# Mutants of a minibinder designed against an EFTu/EF1A C-terminal domain-containing protein

The target was the translation elongation factor EFTu/EF1A C-terminal domain-containing protein from Fusobacterium.

Target sequence: MNYRDNKICIYVKIKFFEAKRMTKISFSAGNYRPHLVIKNDSEYLGVQFVDGEDFVFGKEILGIVQPIYTEAVDYSKLIQGAEFFILEGKNLVGEGVVIEKFETELC

Starting binder sequence: SLLAELLAALAEAAARRNFNRIAILLILYLHETGLREVTMRRVKRRGRVRLTLVFFDADGNPEEHTVDAIAEDDAPDEVIDATVTEIPQ

Co-folded model of the target and the binder:
């Protein structure tokens, strides 16, 4: 039984490049789990999208992500203003920036 | 108003026991308003839900709001307390 765990929610501004994916993403479905890599860094940061604006290629949209691997991966570099790439495996699908971080007891 | 829209959406989410949706709505509101924290209490009793929210600004000033809904979930009577807080950078 887990005690009530605090979760980190990261509010991001993101853009997905056209021609890198054939299909749109439903962020609210909770099944999109790419990696973020901070620009000029090499560490892969697994995240889950939990919400976002309607998906549009080539335009900046808002999203909310949660770290997945908090027991093994250090997410502390995802600070306000941090710029990152969005990867699906080795496929660079987009980029974004951290806007703000929240801690929540809701899950 | 932004607050009225929030409370209506929260009533729907609270009725469905959708805590992920509640968290997202609260995060968006904190971001838009510059408020720093909200405490939430959801009380389900006898098929009714009351959601109580206390928002705090940067100076710690509280503002309380309450919404009521008819429960749409099958969970037993319960009280859930939770906090959403901006993480300073």
């Amino acid at each position: 039984m887990n005690y009530r765990d605090n979760k980190i929610c990261i509010y991001v501004k993101i853009k997905f490049f056209e021609a890198k994916r054939m299909t749109k993403i439903s962020f609210s479905a909770g099944n999109y789990r790419p990696h973020l890599v901070i620009k000029n860094d090499s560490e892969y940061l697994g995240v889950q999208f939990v919400d976002g604006e309607d998906f549009v290629f080539g335009k900046e949209i808002l999203g909310i992500v949660q770290p997945i691997y908090t027991e093994a991966v250090d997410y502390s570099k995802l600070i306000q203003g941090a710029e990152f790439f969005i990867l699906e495996g080795k496929n660079l699908v987009g980029e974004g920036v951290v806007i703000e971080k929240f801690e929540t007891e809701l899950c | 108003s932004l607050l009225a829209e929030l409370l209506a959406a929260l009533a729907e989410a609270a009725a469905r026991r959708n805590f992920n949706r509640i968290a997202i709505l609260l995060i968006l509101y904190l971001h838009e308003t510059g408020l720093r924290e909200v405490t939430m209490r959801r009380v389900k009793r006898r098929g009714r839900v009351r959601l109580t929210l206390v928002f705090f600004d940067a100076d710690g000033n509280p503002e309380e709001h309450t919404v009521d809904a008819i429960a749409e979930d099958d969970a037993p009577d319960e009280v859930i307390d939770a906090t959403v807080t901006e993480i300073p950078q």

All structures and binding effects described here were computed, and none was measured.

1. Leu30 in binder helix 2, which rested against target Phe102, was changed to Glu. Predicted binding favored the starting design by a wide margin. The mutant could not be placed reliably on the target, probably because a charged carboxylate made a poor partner for an aromatic ring.

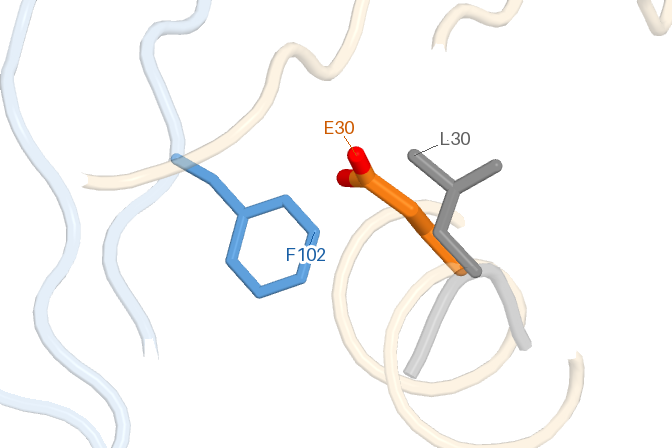
Leu30 to Glu, overlaid on the earlier pose near target Phe102, with the old side chain gray, the new one orange and the target blue. Only one of the repeated predictions is pictured each time, with dashes for its possible hydrogen bonds; the text follows the consensus of the predictions, so the two can differ.

2. Binder Ala82 was changed to Pro and Gln89 to Phe. Ala82, in strand 4, had touched target Glu105 and Leu106, while the loop residue Gln89 had contacted target Ile79 and hydrogen-bonded to the Gln80 backbone. Binding was predicted to be greatly weakened. No dependable pose emerged. Proline may have disrupted the pairing of strand 4 with the target, although its effect was not isolated.

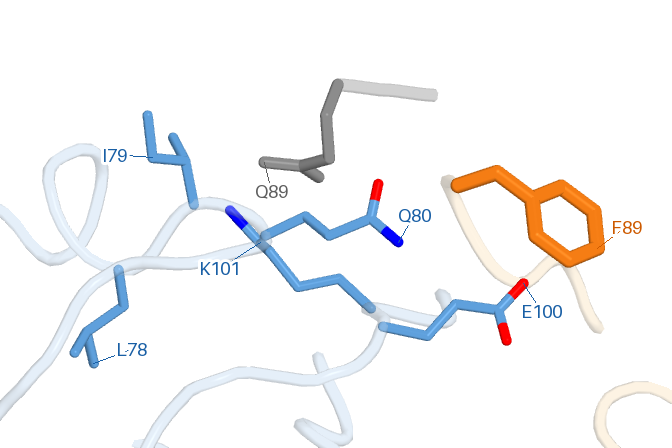
Gln89 to Phe, overlaid on the earlier pose near target Ile79 and Gln80.

3. Leu30 to Val was combined with Ile87 to Gln. Both binder residues had touched target Phe102, and Ile87, in a loop, had also met target Ile8, Lys101 and Glu103. Under these mutations, modelled binding was worse. The binder's placement became uncertain, plausibly because one nonpolar side chain was shortened and the other made polar.

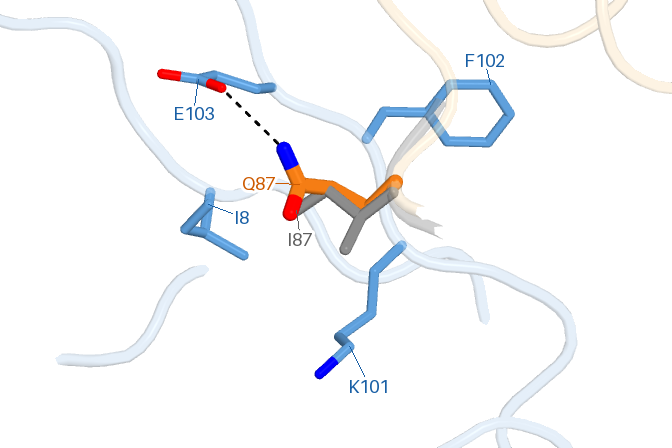
Ile87 to Gln, with target Ile8, Lys101, Phe102 and Glu103.

4. Binder Asn20 (helix 2) was changed to Gly and Glu86 (strand 4) to Arg. Asn20 had grazed target Cys107, while Glu86 had lain against target Phe102 and the similarly charged Glu100. In this mutant, the predicted hold on the target was much stronger, and it became the best design so far. Arg86 formed a salt bridge with Glu100 and kept the Phe102 contact, whereas Gly20 only brushed target Leu106. Replacing repulsion with attraction was the likeliest explanation, though neither mutation was tested alone.

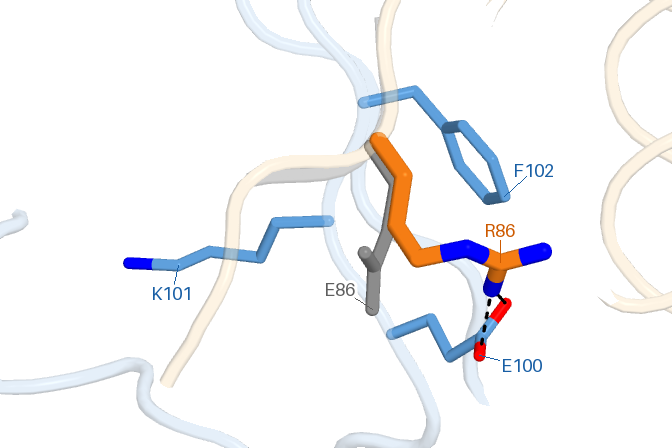
Glu86 to Arg, with target Glu100, Lys101 and Phe102.

5. In binder strand 4, Thr83 was changed to Glu and Val84 to Ile. The Thr83 backbone had hydrogen-bonded to target Thr104 and Glu105, and Val84 had touched target Phe102 and Thr104. The pair made for a worse predicted binder than the best design so far. Those contacts persisted and Ile84 also reached target Leu106, so the contacts did not explain the decline.

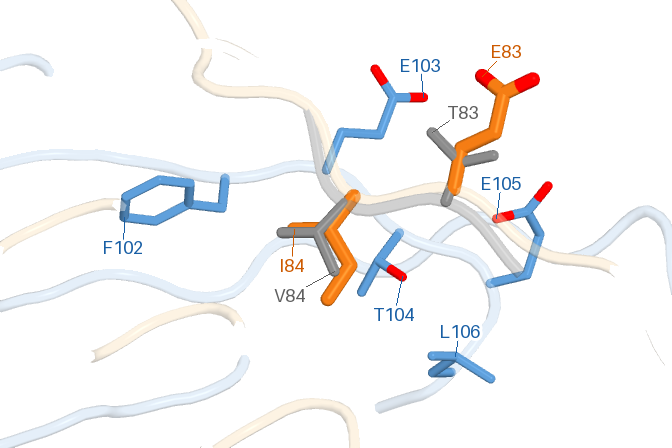
Val84 to Ile and Thr83 to Glu, with target Phe102 through Leu106.

6. Ile27 in binder helix 2, which lay against target Cys9 and Phe102, was changed to Asn. The computed comparison strongly favored the best design so far. The mutant had no reliable pose, suggesting that a polar amide was ill suited to this hydrophobic patch.

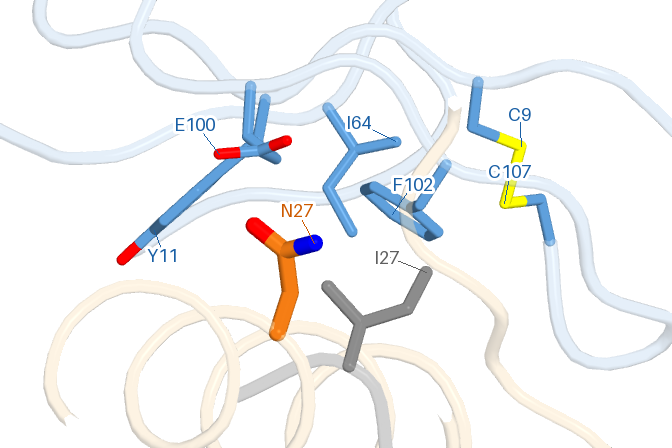
Ile27 to Asn, with target Cys9, Tyr11, Ile64 and Phe102.

7. Arg21 to Val, in binder helix 2, was paired with Val84 to Phe. Arg21 had scarcely reached target Asp51, and Val84 had contacted target Phe102 and Thr104. Predicted binding was much weaker than for the best design so far. Phe84 exchanged Phe102 for target Leu106, which lost its contacts with binder Ala23 and Met40. The bulky ring may have displaced them, although removing the arginine could also have contributed.

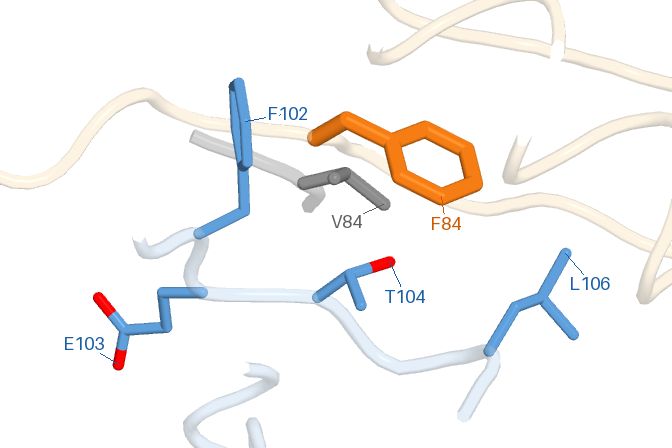
Val84 to Phe, with target Phe102, Thr104 and Leu106.

8. Binder Ile27, in contact with target Cys9 and Phe102, was changed to Thr. Under this mutation, computed binding was worse. Thr27 kept both contacts and hydrogen-bonded to target Tyr11, but binder Ala23 and Met40 separated from target Leu106. The added hydrogen bonding apparently did not compensate for a smaller, more polar side chain.

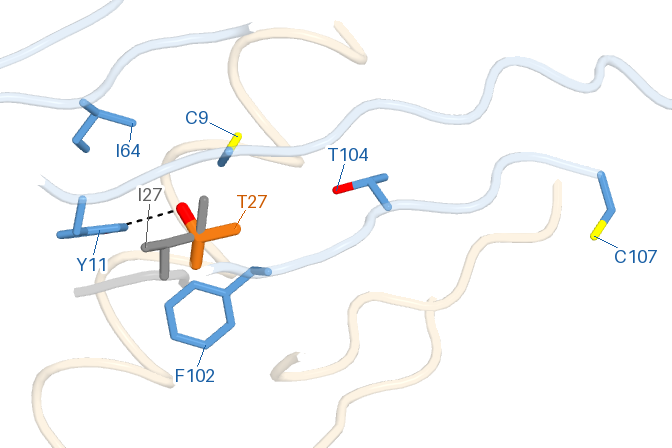
Ile27 to Thr, with target Cys9, Tyr11 and Phe102.

9. In binder helix 2, Leu28 was changed to Arg and Leu30 to Met. They had touched target Tyr11 and Phe102, respectively. The mutant's modelled hold on the target was stronger, and both mutations were carried forward. Arg28 formed a salt bridge with target Asp51, Met30 stayed on Phe102, and binder Ala23 and Ile27 reached target Cys107 and Ile64, respectively. Charge pairing, closer packing or both could have accounted for the gain.

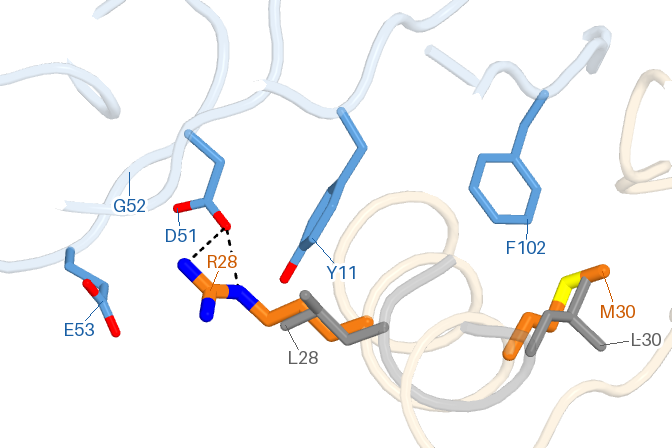
Leu28 to Arg and Leu30 to Met, with target Tyr11, Asp51 and Phe102.

10. Binder Met40 (strand 1) was changed to Phe and Thr83 to His. Met40 had touched target Leu106, and the Thr83 backbone had bonded to target Thr104 and Glu105. Together they made for a far poorer predicted binder. Those contacts survived and His83 met target Tyr3, but the salt bridge to target Asp51 passed from binder Arg28 to Arg21, and binder Ile27 left target Cys9. The added rings may have unsettled helix 2.

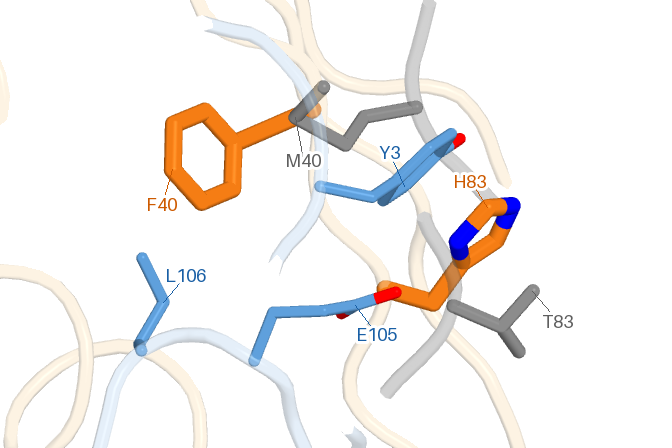
Thr83 to His and Met40 to Phe, with target Tyr3, Glu105 and Leu106.

11. Ile24 in binder helix 2, which touched target Asp51 and Ile64, was changed to Phe. Predicted binding favored the mutant by a wide margin, and it became the best design so far. The ring kept both contacts and extended over target Gly52, Glu53, Leu62 and Gly63, probably because the glycines left an open surface suited to a flat side chain. Binder Arg21 formed a salt bridge with Asp51 and a hydrogen bond to the Gly52 backbone, while binder Arg28 switched to Glu53.

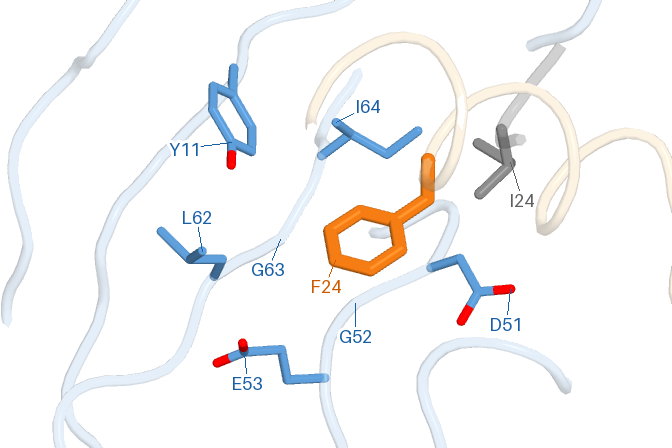
Ile24 to Phe, with target Asp51 through Glu53 and Leu62 through Ile64.

12. Binder Ile27 was changed to Met and Thr66 (strand 3) to Ile. Ile27 had contacted target Cys9, Tyr11, Ile64 and Phe102, whereas Thr66 had made no lasting contact. Predicted binding was essentially unchanged, and neither mutation was kept. Met27 retained all but Tyr11 and Ile66 stayed off the interface, suggesting that position 27 accepted another nonpolar side chain of similar size.

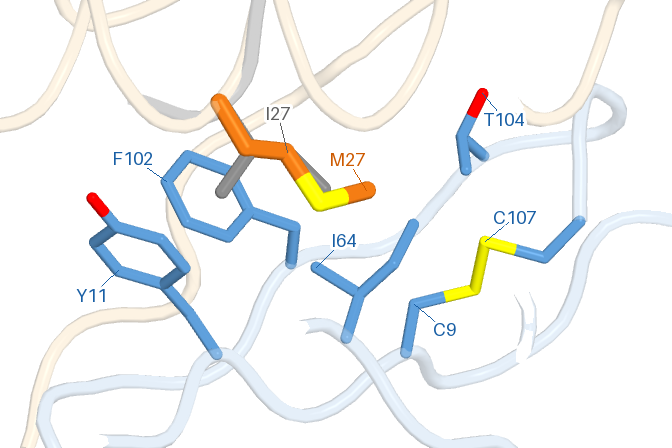
Ile27 to Met, with target Cys9, Tyr11, Ile64 and Phe102.

13. Ala23 in binder helix 2, which rested on target Leu106, was changed to Thr. Under this mutation, modelled binding was about the same, and Ala23 was retained. Thr23 touched target Cys107 instead, while binder Phe24 and Ile27 lost target Gly63 and Cys9, respectively. These small shifts appeared to balance out.

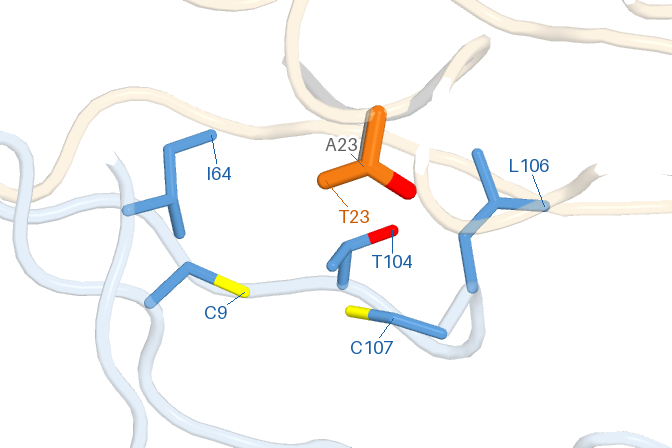
Ala23 to Thr, with target Cys9, Leu106 and Cys107.

14. In binder helix 2, Ile27 was changed to Tyr and His31 to Ile. Ile27 had sat among target Cys9, Tyr11, Ile64 and Phe102, and His31 had touched target Tyr11 and Ile99 and hydrogen-bonded to Glu100. The mutant's predicted hold was much weaker. Tyr27 bonded to Glu100 but left Cys9 and Ile64, Ile31 kept only Tyr11, and binder Met30 and Arg86 lost Phe102. Crowding by tyrosine, loss of the histidine or both may have been responsible.

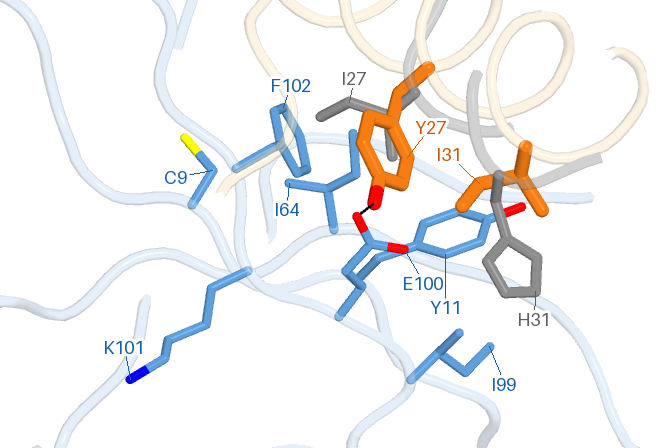
Ile27 to Tyr and His31 to Ile, with target Tyr11, Ile99, Glu100 and Phe102.

15. Binder Phe24 was changed to Tyr and Ile80 (strand 4) to Leu. Phe24 had covered the surface around target Gly52 and Gly63, and Ile80 had lacked a stable contact. The pair made for a comparable predicted binder and was not adopted. Tyr24 lost target Glu53 and Gly63 but kept the other contacts, and Leu80 only grazed target Met1 and Leu106. Either aromatic ring seemed adequate at position 24.

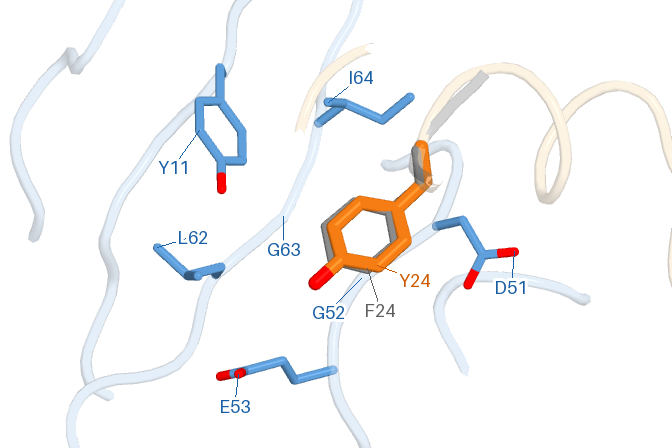
Phe24 to Tyr, with target Asp51, Gly52, Leu62 and Ile64.

16. Met30 to Trp was combined with Val84 to Lys. Both binder residues had lain against target Phe102, and Val84 also against target Thr104. The computed advantage went heavily to the best design so far. Trp30 made no persistent contact, and Lys84 merely brushed target Glu103. Loss of nonpolar packing around Phe102 was the probable cause, though the two effects were not separated.

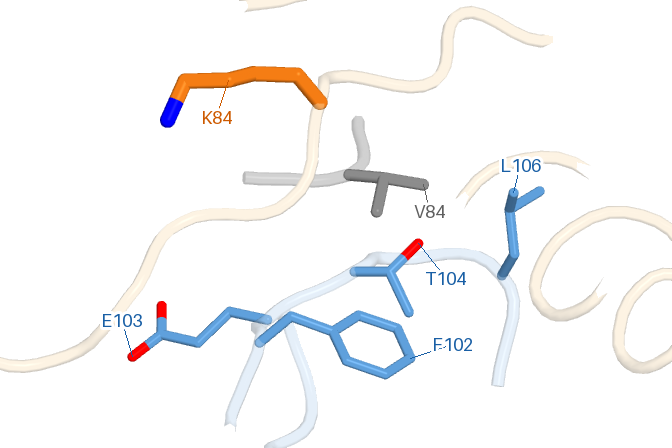
Val84 to Lys, with target Phe102, Glu103 and Thr104.

17. Binder Gly20 was changed to Arg and Ile87 to Tyr. Gly20 had lightly touched target Val50, Asp51, Ile64 and Leu106, and Ile87 had lain along target Lys101 through Glu103. The mutant's predicted hold was little changed, and neither mutation was kept. Arg20 rested on Val50, while Tyr87 preserved the packing and backbone bond to Lys101 and added target Ile8. Both sites apparently had room for larger side chains.

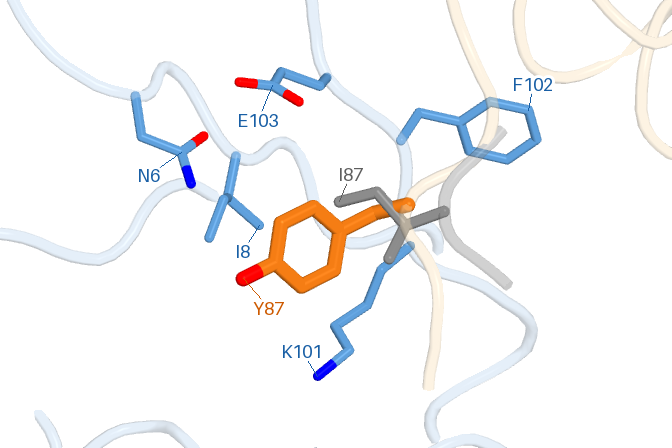
Ile87 to Tyr, with target Ile8, Lys101, Phe102 and Glu103.

The best design overall was mutant 11, which carried Asn20 to Gly, Ile24 to Phe, Leu28 to Arg, Leu30 to Met and Glu86 to Arg. Its interface was modelled with confidence, and it was predicted to bind far better than the starting design.

Final binder sequence: SLLAELLAALAEAAARRNFGRIAFLLIRYMHETGLREVTMRRVKRRGRVRLTLVFFDADGNPEEHTVDAIAEDDAPDEVIDATVTRIPQ

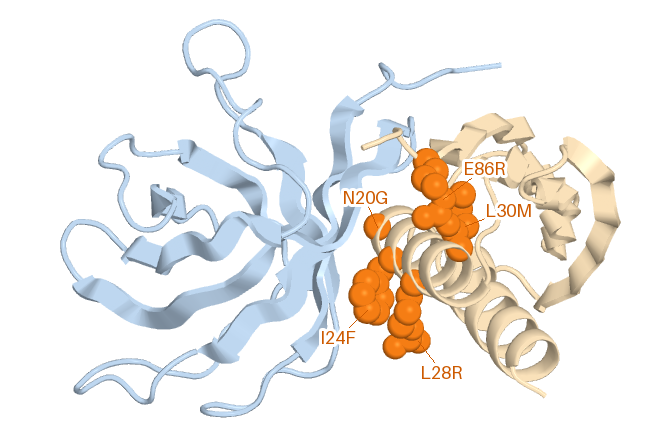
The final complex, with the target pale blue, the binder pale orange and side chains that differ from the start as orange spheres.

Overall, the predictions favored a binder that ran strand 4 and the following loop along target Lys101 through Glu105, using backbone hydrogen bonds from positions 83, 85 and 87, and packed helix 2 against the target's strands. They preferred an aromatic ring at binder position 24, over target Gly52 and Gly63, and a medium-sized nonpolar residue, Ile or Met, at 27. Target Phe102 was best surrounded by binder Met30, Val84 and Ile or Tyr at 87, with His31 bonded to target Glu100. Binder arginines at 21, 28 and 86 complemented target Asp51, Glu53 and Glu100, although their individual contributions were not isolated.

The predictions disfavored small polar residues at binder position 27 and a negative charge at 30. Paired mutations also argued, less directly, against Glu at 86, Pro at 82, any larger replacement for Val84, and bulky rings at 27, 30 or 40.